Scientist: How does this 65-residue minibinder sit on its target, a phospholipid/glycerol acyltransferase domain-containing protein from Tissierellia?

Target: MKAIVWLVKTFVNIFFRIKFHDIDKIPTDGRVIICPNHKSNWDSVLLYLNFPRHIHFLAKKELFKNKLLAKILYSQDVIPVDRKKPSLKTIKQCIEVLENDEVLGIFPQGTRLAELKESDVKSGVALIAFKANSNVIPVKIVSTYKAFSKVDIYFGDEIEPRVDENLSQKENYELWSKEIIKQIKELG

Starting binder: DKEAKIFKKFMKIFDKAGDEDEDTEEILKEAEEVLKEAKNSGASPILLRMLEALYIAIQFIASMQ

Folding the sequences together gives this model.
């Protein structure tokens, strides 16, 4: 497994000129959610391979049907998800990653969007962050994703799941989720 | 020539791999076919290694989606 990761990392670093900005904002230990914008299938790979800590990402449940691929995915601690209807089991697994003081990677909109809108954030990220009492680091990835293109990855300040007791749970999740999107847009 | 043609196919697959609208399983099949074509035509070791790395990278992309 380490040899495969090294090969892919070398390949990616040859074909993409990757630069991390403000990587010192990533804590060296403890729970944290990494929340990048999503524009390309390369995004998770670009971030994962060069990130200073192991990131637990989510993958389509269908990928786990292939026995060999499933074995690889589980060996990398990838969490299966039904993107149409996320289960309570998936949410609990995400919370457990964070409760073990590890890194969870979640795209705030669940799918790639050409432009990031504050209204597009799914409350699932907020639920996980609030339940696990985990800060979120907004991340912005900027690239054309062409071979030999530059890839700029910007890390923002940690955003704490803060409860306003004058607001409903839904209102708190929405407000906090909008802040994440705002911070991602302001990066770079 | 044959090597230039194979490299052009490599670059096309590279571009497709980043496109979320493309079917990753179909891209993997296409990449496998190009790798076989390259081996059968005696492509340079460097091009063969690049094709193998691309194939594995697409598998890795699938594992992270």
């Amino acid at each position: 497994m380490k040899a495969i990761v090294w090969l892919v990392k070398t390949f990616v670093n040859i074909f993409f000129r990757i630069k991390f900005h403000d990587i010192d904002k990533i804590p060296t230990d403890g729970r944290v959610i990494i929340c990048p914008n999503h524009k390309s299938n390369w995004d998770s790979v670009l971030l994962y391979l060069n990130f200073p800590r192991h990131i637990h990402f989510l993958a389509k449940k269908e990928l786990f049907k292939n026995k060999l691929l499933a074995k690889i995915l589980y060996s990398q601690d990838v969490i299966p998800v039904d993107r149409k209807k996320p289960s309570l089991k998936t949410i609990k697994q995400c919370i457990e990653v964070l409760e073990n003081d590890e890194v969870l990677g979640i795209f705030p909109q669940g799918t790639r969007l050409a432009e990031l809108k504050e209204s597009d954030v799914k409350s699932g990220v907020a639920l996980i962050a609030f339940k696990a009492n985990s800060n979120v680091i907004p991340v912005k990835i900027v690239s054309t994703y062409k071979a030999f293109s530059k890839v700029d990855i910007y890390f923002g300040d940690e955003i704490e799941p803060r409860v306003d007791e004058n607001l409903s749970q839904k209102e708190n999740y929405e407000l906090w989720s909008k802040e994440i999107i705002k911070q991602i847009k302001e990066l770079g | 020539d044959k090597e230039a043609k194979i490299f052009k196919k490599f670059m096309k697959i590279f571009d497709k791999a980043g496109d979320e609208d493309e079917d990753t399983e179909e891209i993997l099949k296409e990449a496998e076919e190009v790798l076989k074509e390259a081996k059968n035509s005696g492509a340079s070791p460097i091009l063969l290694r690049m094709l193998e790395a691309l194939y594995i990278a697409i598998q890795f992309i699938a594992s992270m989606q």

Colleague: Every structure and binding outcome here comes from computed models rather than measurement. The binder's first helix lays F10 and F14 against target F11 and F15. Its third helix, including A57, F60, I61 and M64, covers a hydrophobic surface around target W42, V45 and Y48. Binder residues 17 to 20 hydrogen-bond to the target's polar loop at H38, S40 and N41, and the binder's terminal Q65 also reaches N41.

Scientist: Does A17K+G18E+D21E in the binder reduce binding?

Colleague: Yes, predicted binding falls sharply. Binder A17 and G18 originally make backbone hydrogen bonds to the target's S40–N41 stretch, while D21 has no steady contact. The variant cannot be placed reliably. Losing glycine may strain this closely fitted loop, though no replacement is isolated.

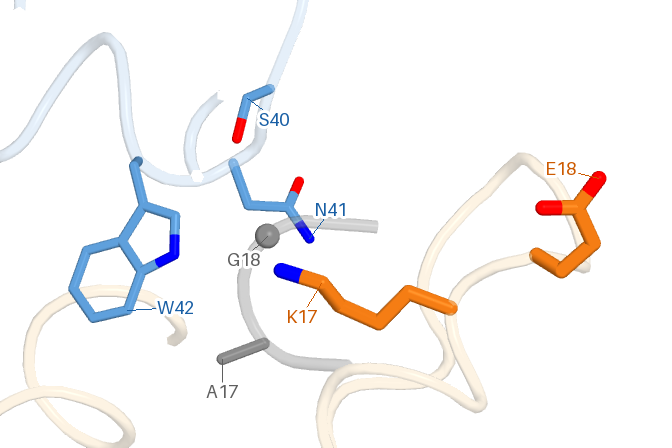
G18E and A17K overlaid on the earlier pose, with old side chains gray, new ones orange, and target S40, N41 and W42 blue. Here and below, any dashes link polar atoms that lie close in one sampled model; some don't hold up in repeat predictions, and the text doesn't count them.

Scientist: Does A62H+Q65N make a better or a worse binder?

Colleague: Neither; it is predicted to stay comparable. Histidine 62 settles against target L63, which alanine only grazes, but the shorter residue 65 loses its hydrogen bonds to target N41 and R83. Gain and loss may cancel.

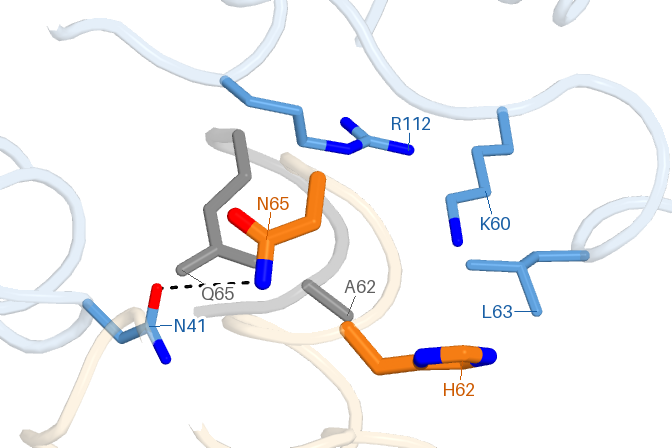
Q65N and A62H near target N41, K60, L63 and R112, with the old binder overlaid on the new pose.

Scientist: Suppose I claim A57S+Q65S beats the starting design. Do you agree?

Colleague: I disagree; modelled binding is about equal. Serine 57 is small enough to keep alanine's contacts with target F11 and W42. Serine 65 loses the bonds to target N41 and R83, suggesting they contribute little here. The starting design remains the current lead.

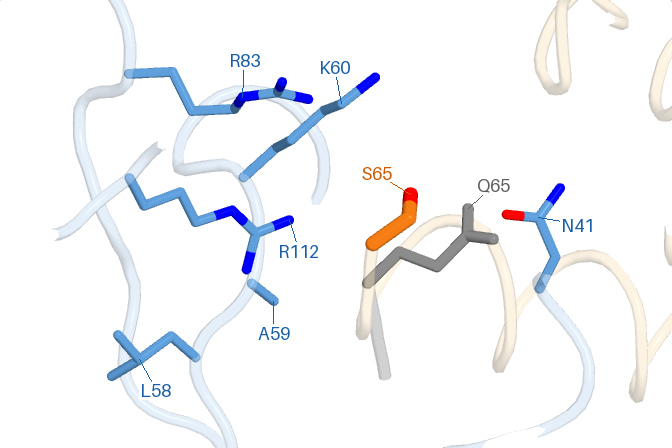
Q65S beside target N41, K60, R83 and R112.

Scientist: Which direction does binding move with A17G+A62T+S63T?

Colleague: Downward, in the prediction, with no dependable pose. Glycine removes the methyl group that meets target W42, and the threonines alter positions facing target L63 and L73. Glycine and beta-branched threonine both suit helices less than alanine does, which may contribute.

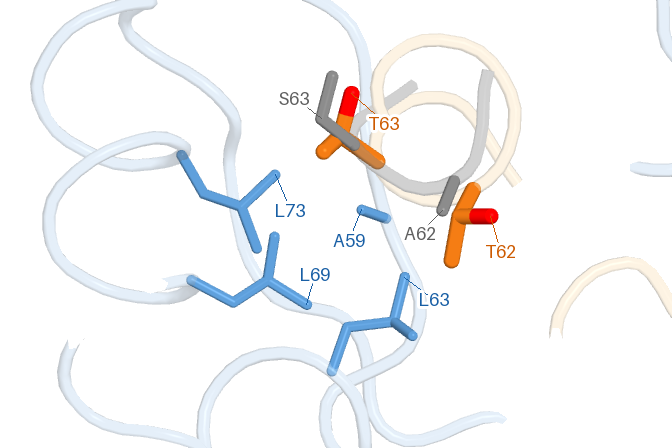
S63T and A62T with target A59, L63, L69 and L73.

Scientist: Does D15N+F60M+Q65N weaken binding?

Colleague: No, predicted binding increases, and this becomes the current lead. Flexible methionine 60 keeps target V45 and Y48 while exchanging V8 for L49. Residue 65 loses its bond to target N41, but its backbone now bonds to R112 as well as R83. Residue 15 loses a faint contact with target K146. Credit cannot be assigned, although Q65N earlier brings no gain alongside A62H.

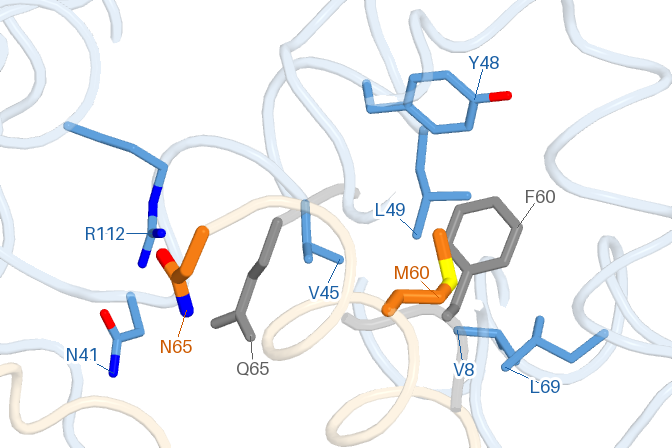
F60M and Q65N among target V8, N41, V45, Y48, L49 and R112.

Scientist: Would you judge A17V+Q59S better or worse?

Colleague: Neither; computed binding is comparable, so the lead stays. Valine 17 preserves the backbone bond to target N41 and the contact with W42, and serine 59 still meets target L69. Nearby, binder G18 loses a bond to N41 while binder E22 gains one, perhaps an even trade.

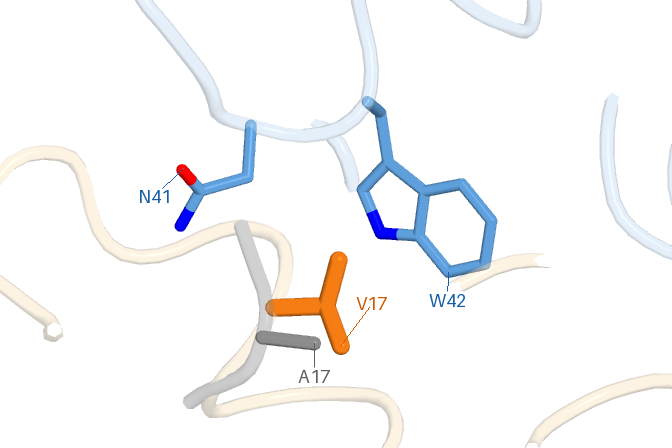
A17V next to target N41 and W42.

Scientist: My claim is that M11F+G18L+T24S outdoes the current lead. Agree or disagree?

Colleague: Disagree; it is predicted to bind far worse, and its placement is uncertain. In the lead, binder M11 and T24 only brush the target, whereas G18 bonds through its backbone to target S40 and N41. As in the first round, I suspect that turn needs glycine's small size or backbone freedom.

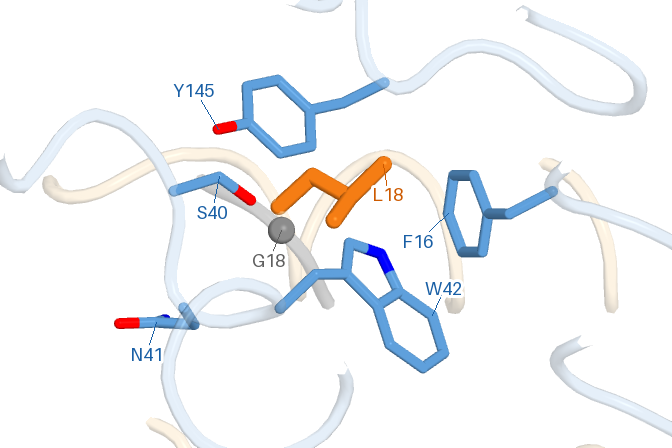
G18L overlaid on the earlier pose, near target F16, S40, N41, W42 and Y145.

Scientist: Which way does E20F+S63A take binding?

Colleague: Upward, by prediction, and both replacements carry forward. Phenylalanine 20 gives up glutamate's hydrogen bond to target H38 but lies along the whole H38–N41 stretch; even a polar loop offers surface for a ring. Alanine 63 keeps its backbone bond to target K60 and adds L63 to its L73 contact, plausibly suiting those leucines better than serine. Either change could be responsible.

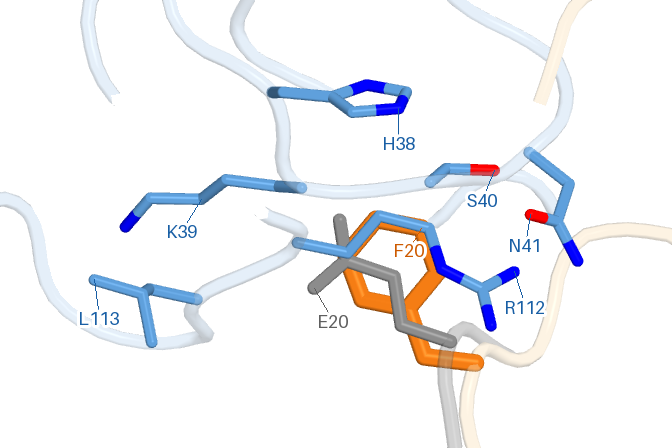
E20F with target H38, K39, S40, N41 and R112.

Scientist: Is binding reduced by A53I+I61R+N65H?

Colleague: Yes, greatly in the model, which finds no reliable arrangement. In the lead, binder A53 fits against target L7 and F11, I61 against N41 and W42, and N65 hydrogen-bonds to H38, N41 and S44. Crowding at 53, a partly buried charge at 61 or disrupted bonds at 65 could each hurt.

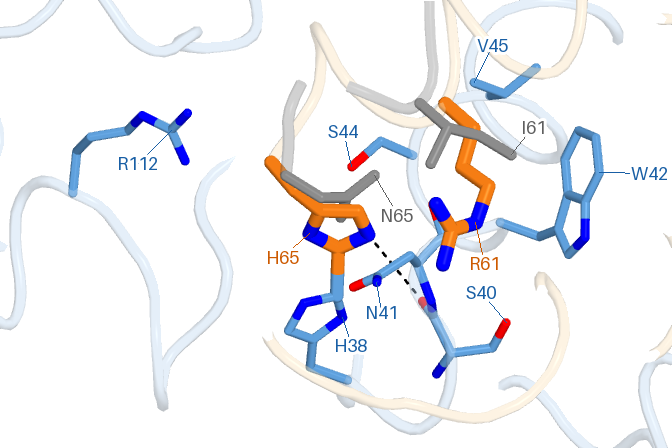
N65H and I61R around target H38, N41, W42, S44 and V45.

Scientist: Could you assess whether F10Y+I61L gives a better or worse binder?

Colleague: A far worse one, as predicted, despite such conservative replacements. Tyrosine adds a hydroxyl where binder F10 meets target F11 and F15, and leucine shifts the branching beside target N41 and W42. Without a trustworthy pose, the contacts cannot explain the drop.

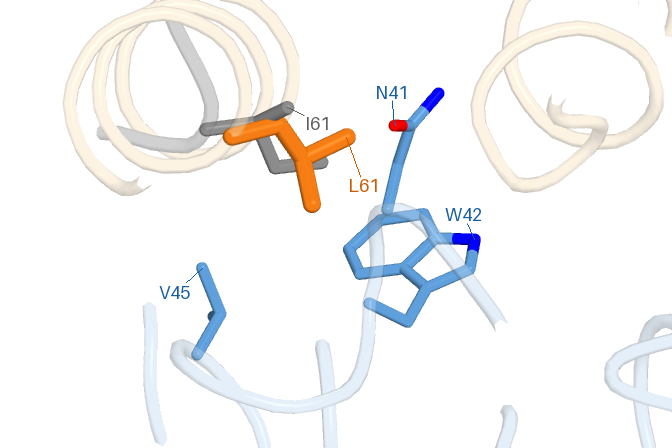
I61L beside target N41, W42 and V45.

Scientist: Would you agree that F14S+F20D+N65D improves on the current lead?

Colleague: No; expected binding is far worse, with no settled pose. Serine removes the ring nestled among target F11, F15, F16 and W42. The aspartates replace the ring along target H38–N41 and an amide that can donate hydrogen bonds. Lost packing and two added negative charges near one loop are plausible causes.

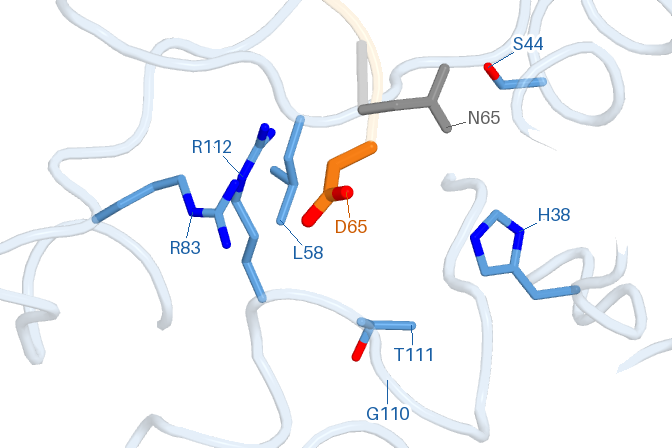
N65D with target H38, S44, R83 and R112.

Scientist: Where does binding go with L48I+R49T+I61F?

Colleague: Upward in the prediction, making this the current lead. Phenylalanine 61 retains target N41 and W42 and extends to V45, while binder L54 also gains W42. Threonine 49 rests against target L7, which arginine hardly reaches; residue 48 has no steady contact either way. The ring may fill this hydrophobic site more fully, but the three replacements arrive together.

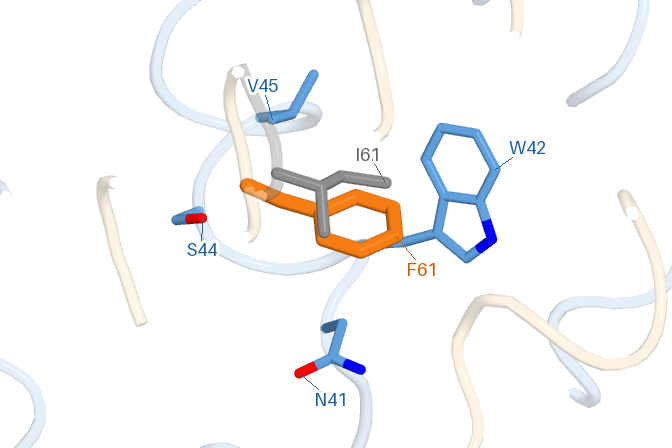
I61F with target N41, W42, S44 and V45.

Scientist: Does M11I+F14I+F61M lower binding?

Colleague: Yes, modelled binding drops. Isoleucine 11 adds target F15, but isoleucine 14 loses packing against target W42 and K146, making a backbone bond to W42 instead. Methionine 61 loses target V45. The aliphatic side chains probably cover this surface less well than the two rings.

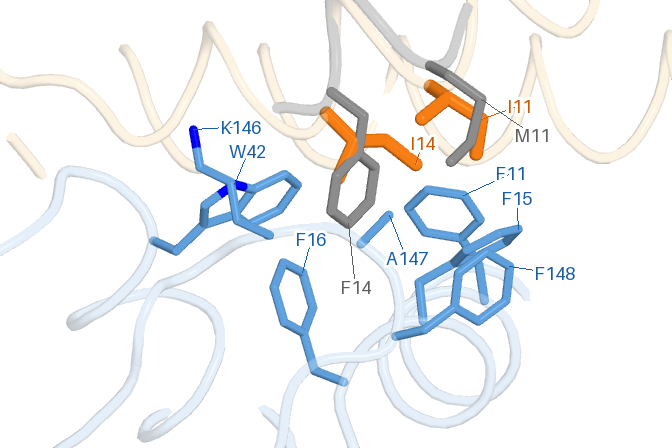
F14I and M11I among target F11, F15, F16, W42, A147 and F148.

Scientist: Is the binder better or worse with F61I+A62H?

Colleague: Worse, according to the prediction. Histidine 62 again meets target L63, but binder A63 loses that contact. Isoleucine 61 falls short of target V45, and binder L54 loses W42. Since A62H appears in an earlier neutral round, I suspect the missing ring.

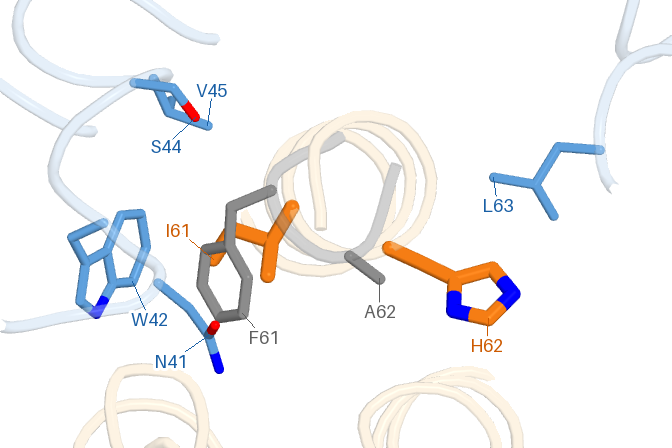
F61I and A62H near target N41, W42, V45 and L63.

Scientist: I propose that F14L+L54F+A63V binds better than the current lead. Agreed?

Colleague: No, it is computed to bind far worse. Leucine 14 retains only target F15 and W42. Phenylalanine 54 trades target W42 for V12 and F15, and valine 63 trades L63 for A59 and F64. Binder F10 also loses target F11 and F15, suggesting that the new contacts cannot compensate for a disturbed aromatic cluster.

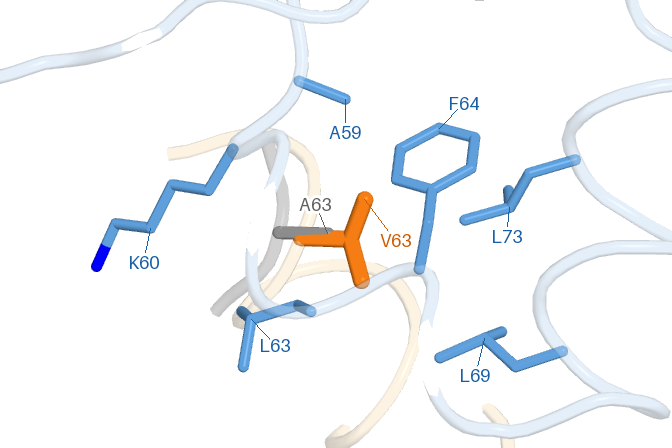
A63V among target A59, K60, L63 and F64.

Scientist: In which direction does T24V+F61I shift binding?

Colleague: Downward, the model says. Residue 24 only skims target N41 before and after, while residue 61 again loses target V45. Binder N65 loses a hydrogen bond to N41, and binder F14 and N15 leave target K146. This strengthens the case for phenylalanine at 61.

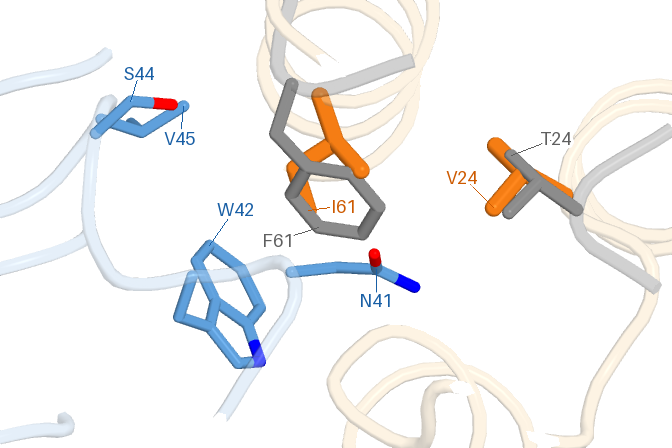
F61I and T24V with target N41, W42, S44 and V45.

Scientist: Does M50L+F61I cost binding?

Colleague: Yes, the predicted loss is large. Leucine 50 adds target F11 to its F15 contact, yet residue 61 loses V45 and the binder's first helix loses contacts with target K146 and A147. Binder M60 and M64 pick up V45, so the contacts do not fully explain the size of the fall.

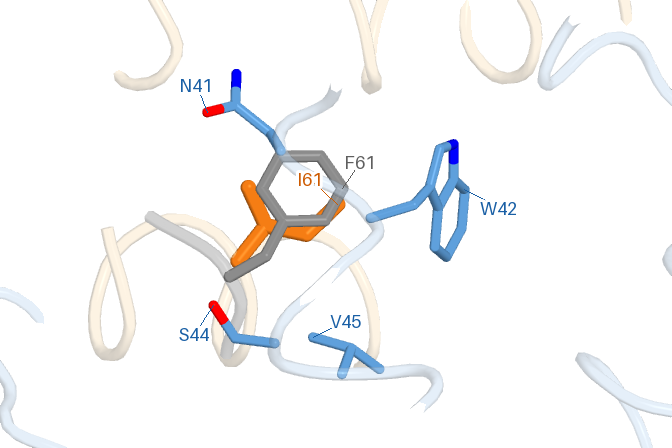
F61I beside target N41, W42, S44 and V45.

Scientist: How would you assess A57G+A62R, better or worse?

Colleague: Far worse, by prediction. Glycine 57 loses alanine's close fit against target W42, and binder F14 loses W42 too. Arginine 62 merely grazes target L63 and L69, as alanine does K60. Glycine may leave a gap and loosen the helix, though its effect is not isolated.

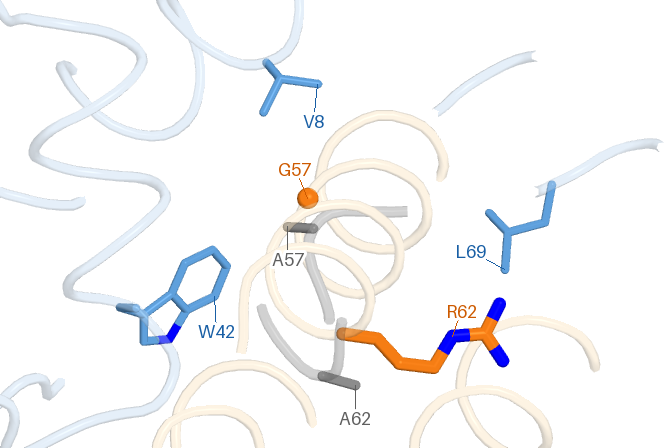
A57G and A62R near target V8, W42 and L69.

Scientist: Which design is best overall?

Colleague: The one carrying D15N+E20F+L48I+R49T+F60M+I61F+S63A+Q65N. It is predicted to bind far better than the start, with a confidently modelled interface.

Final binder: DKEAKIFKKFMKIFNKAGDFDEDTEEILKEAEEVLKEAKNSGASPILITMLEALYIAIQMFAAMN

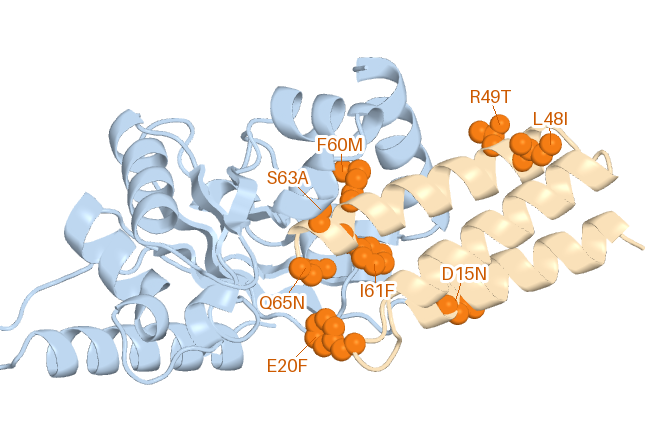
The final complex, with the target pale blue, the binder pale orange and side chains that differ from the start as orange spheres.

Scientist: So what does this target want from a binder?

Colleague: The predictions favor aromatic and hydrophobic coverage of target F11, F15, W42 and V45. On the binder, that means phenylalanines at 10, 14 and 61, supported by M50, L54 and a small alanine at 57, with methionines 60 and 64 against target Y48. Along the target's H38–S44 stretch, they favor glycine 18 for backbone hydrogen bonds, a ring at 20 and a neutral amide at 65. Alanine 63 suits the spot beside target L63.

They disfavor variants that replace glycine 18, remove the rings at 14 or 61, put glycine at helical 17 or 57, or put beta-branched residues at 63. Because the replacements come in groups, each single-position preference remains an inference.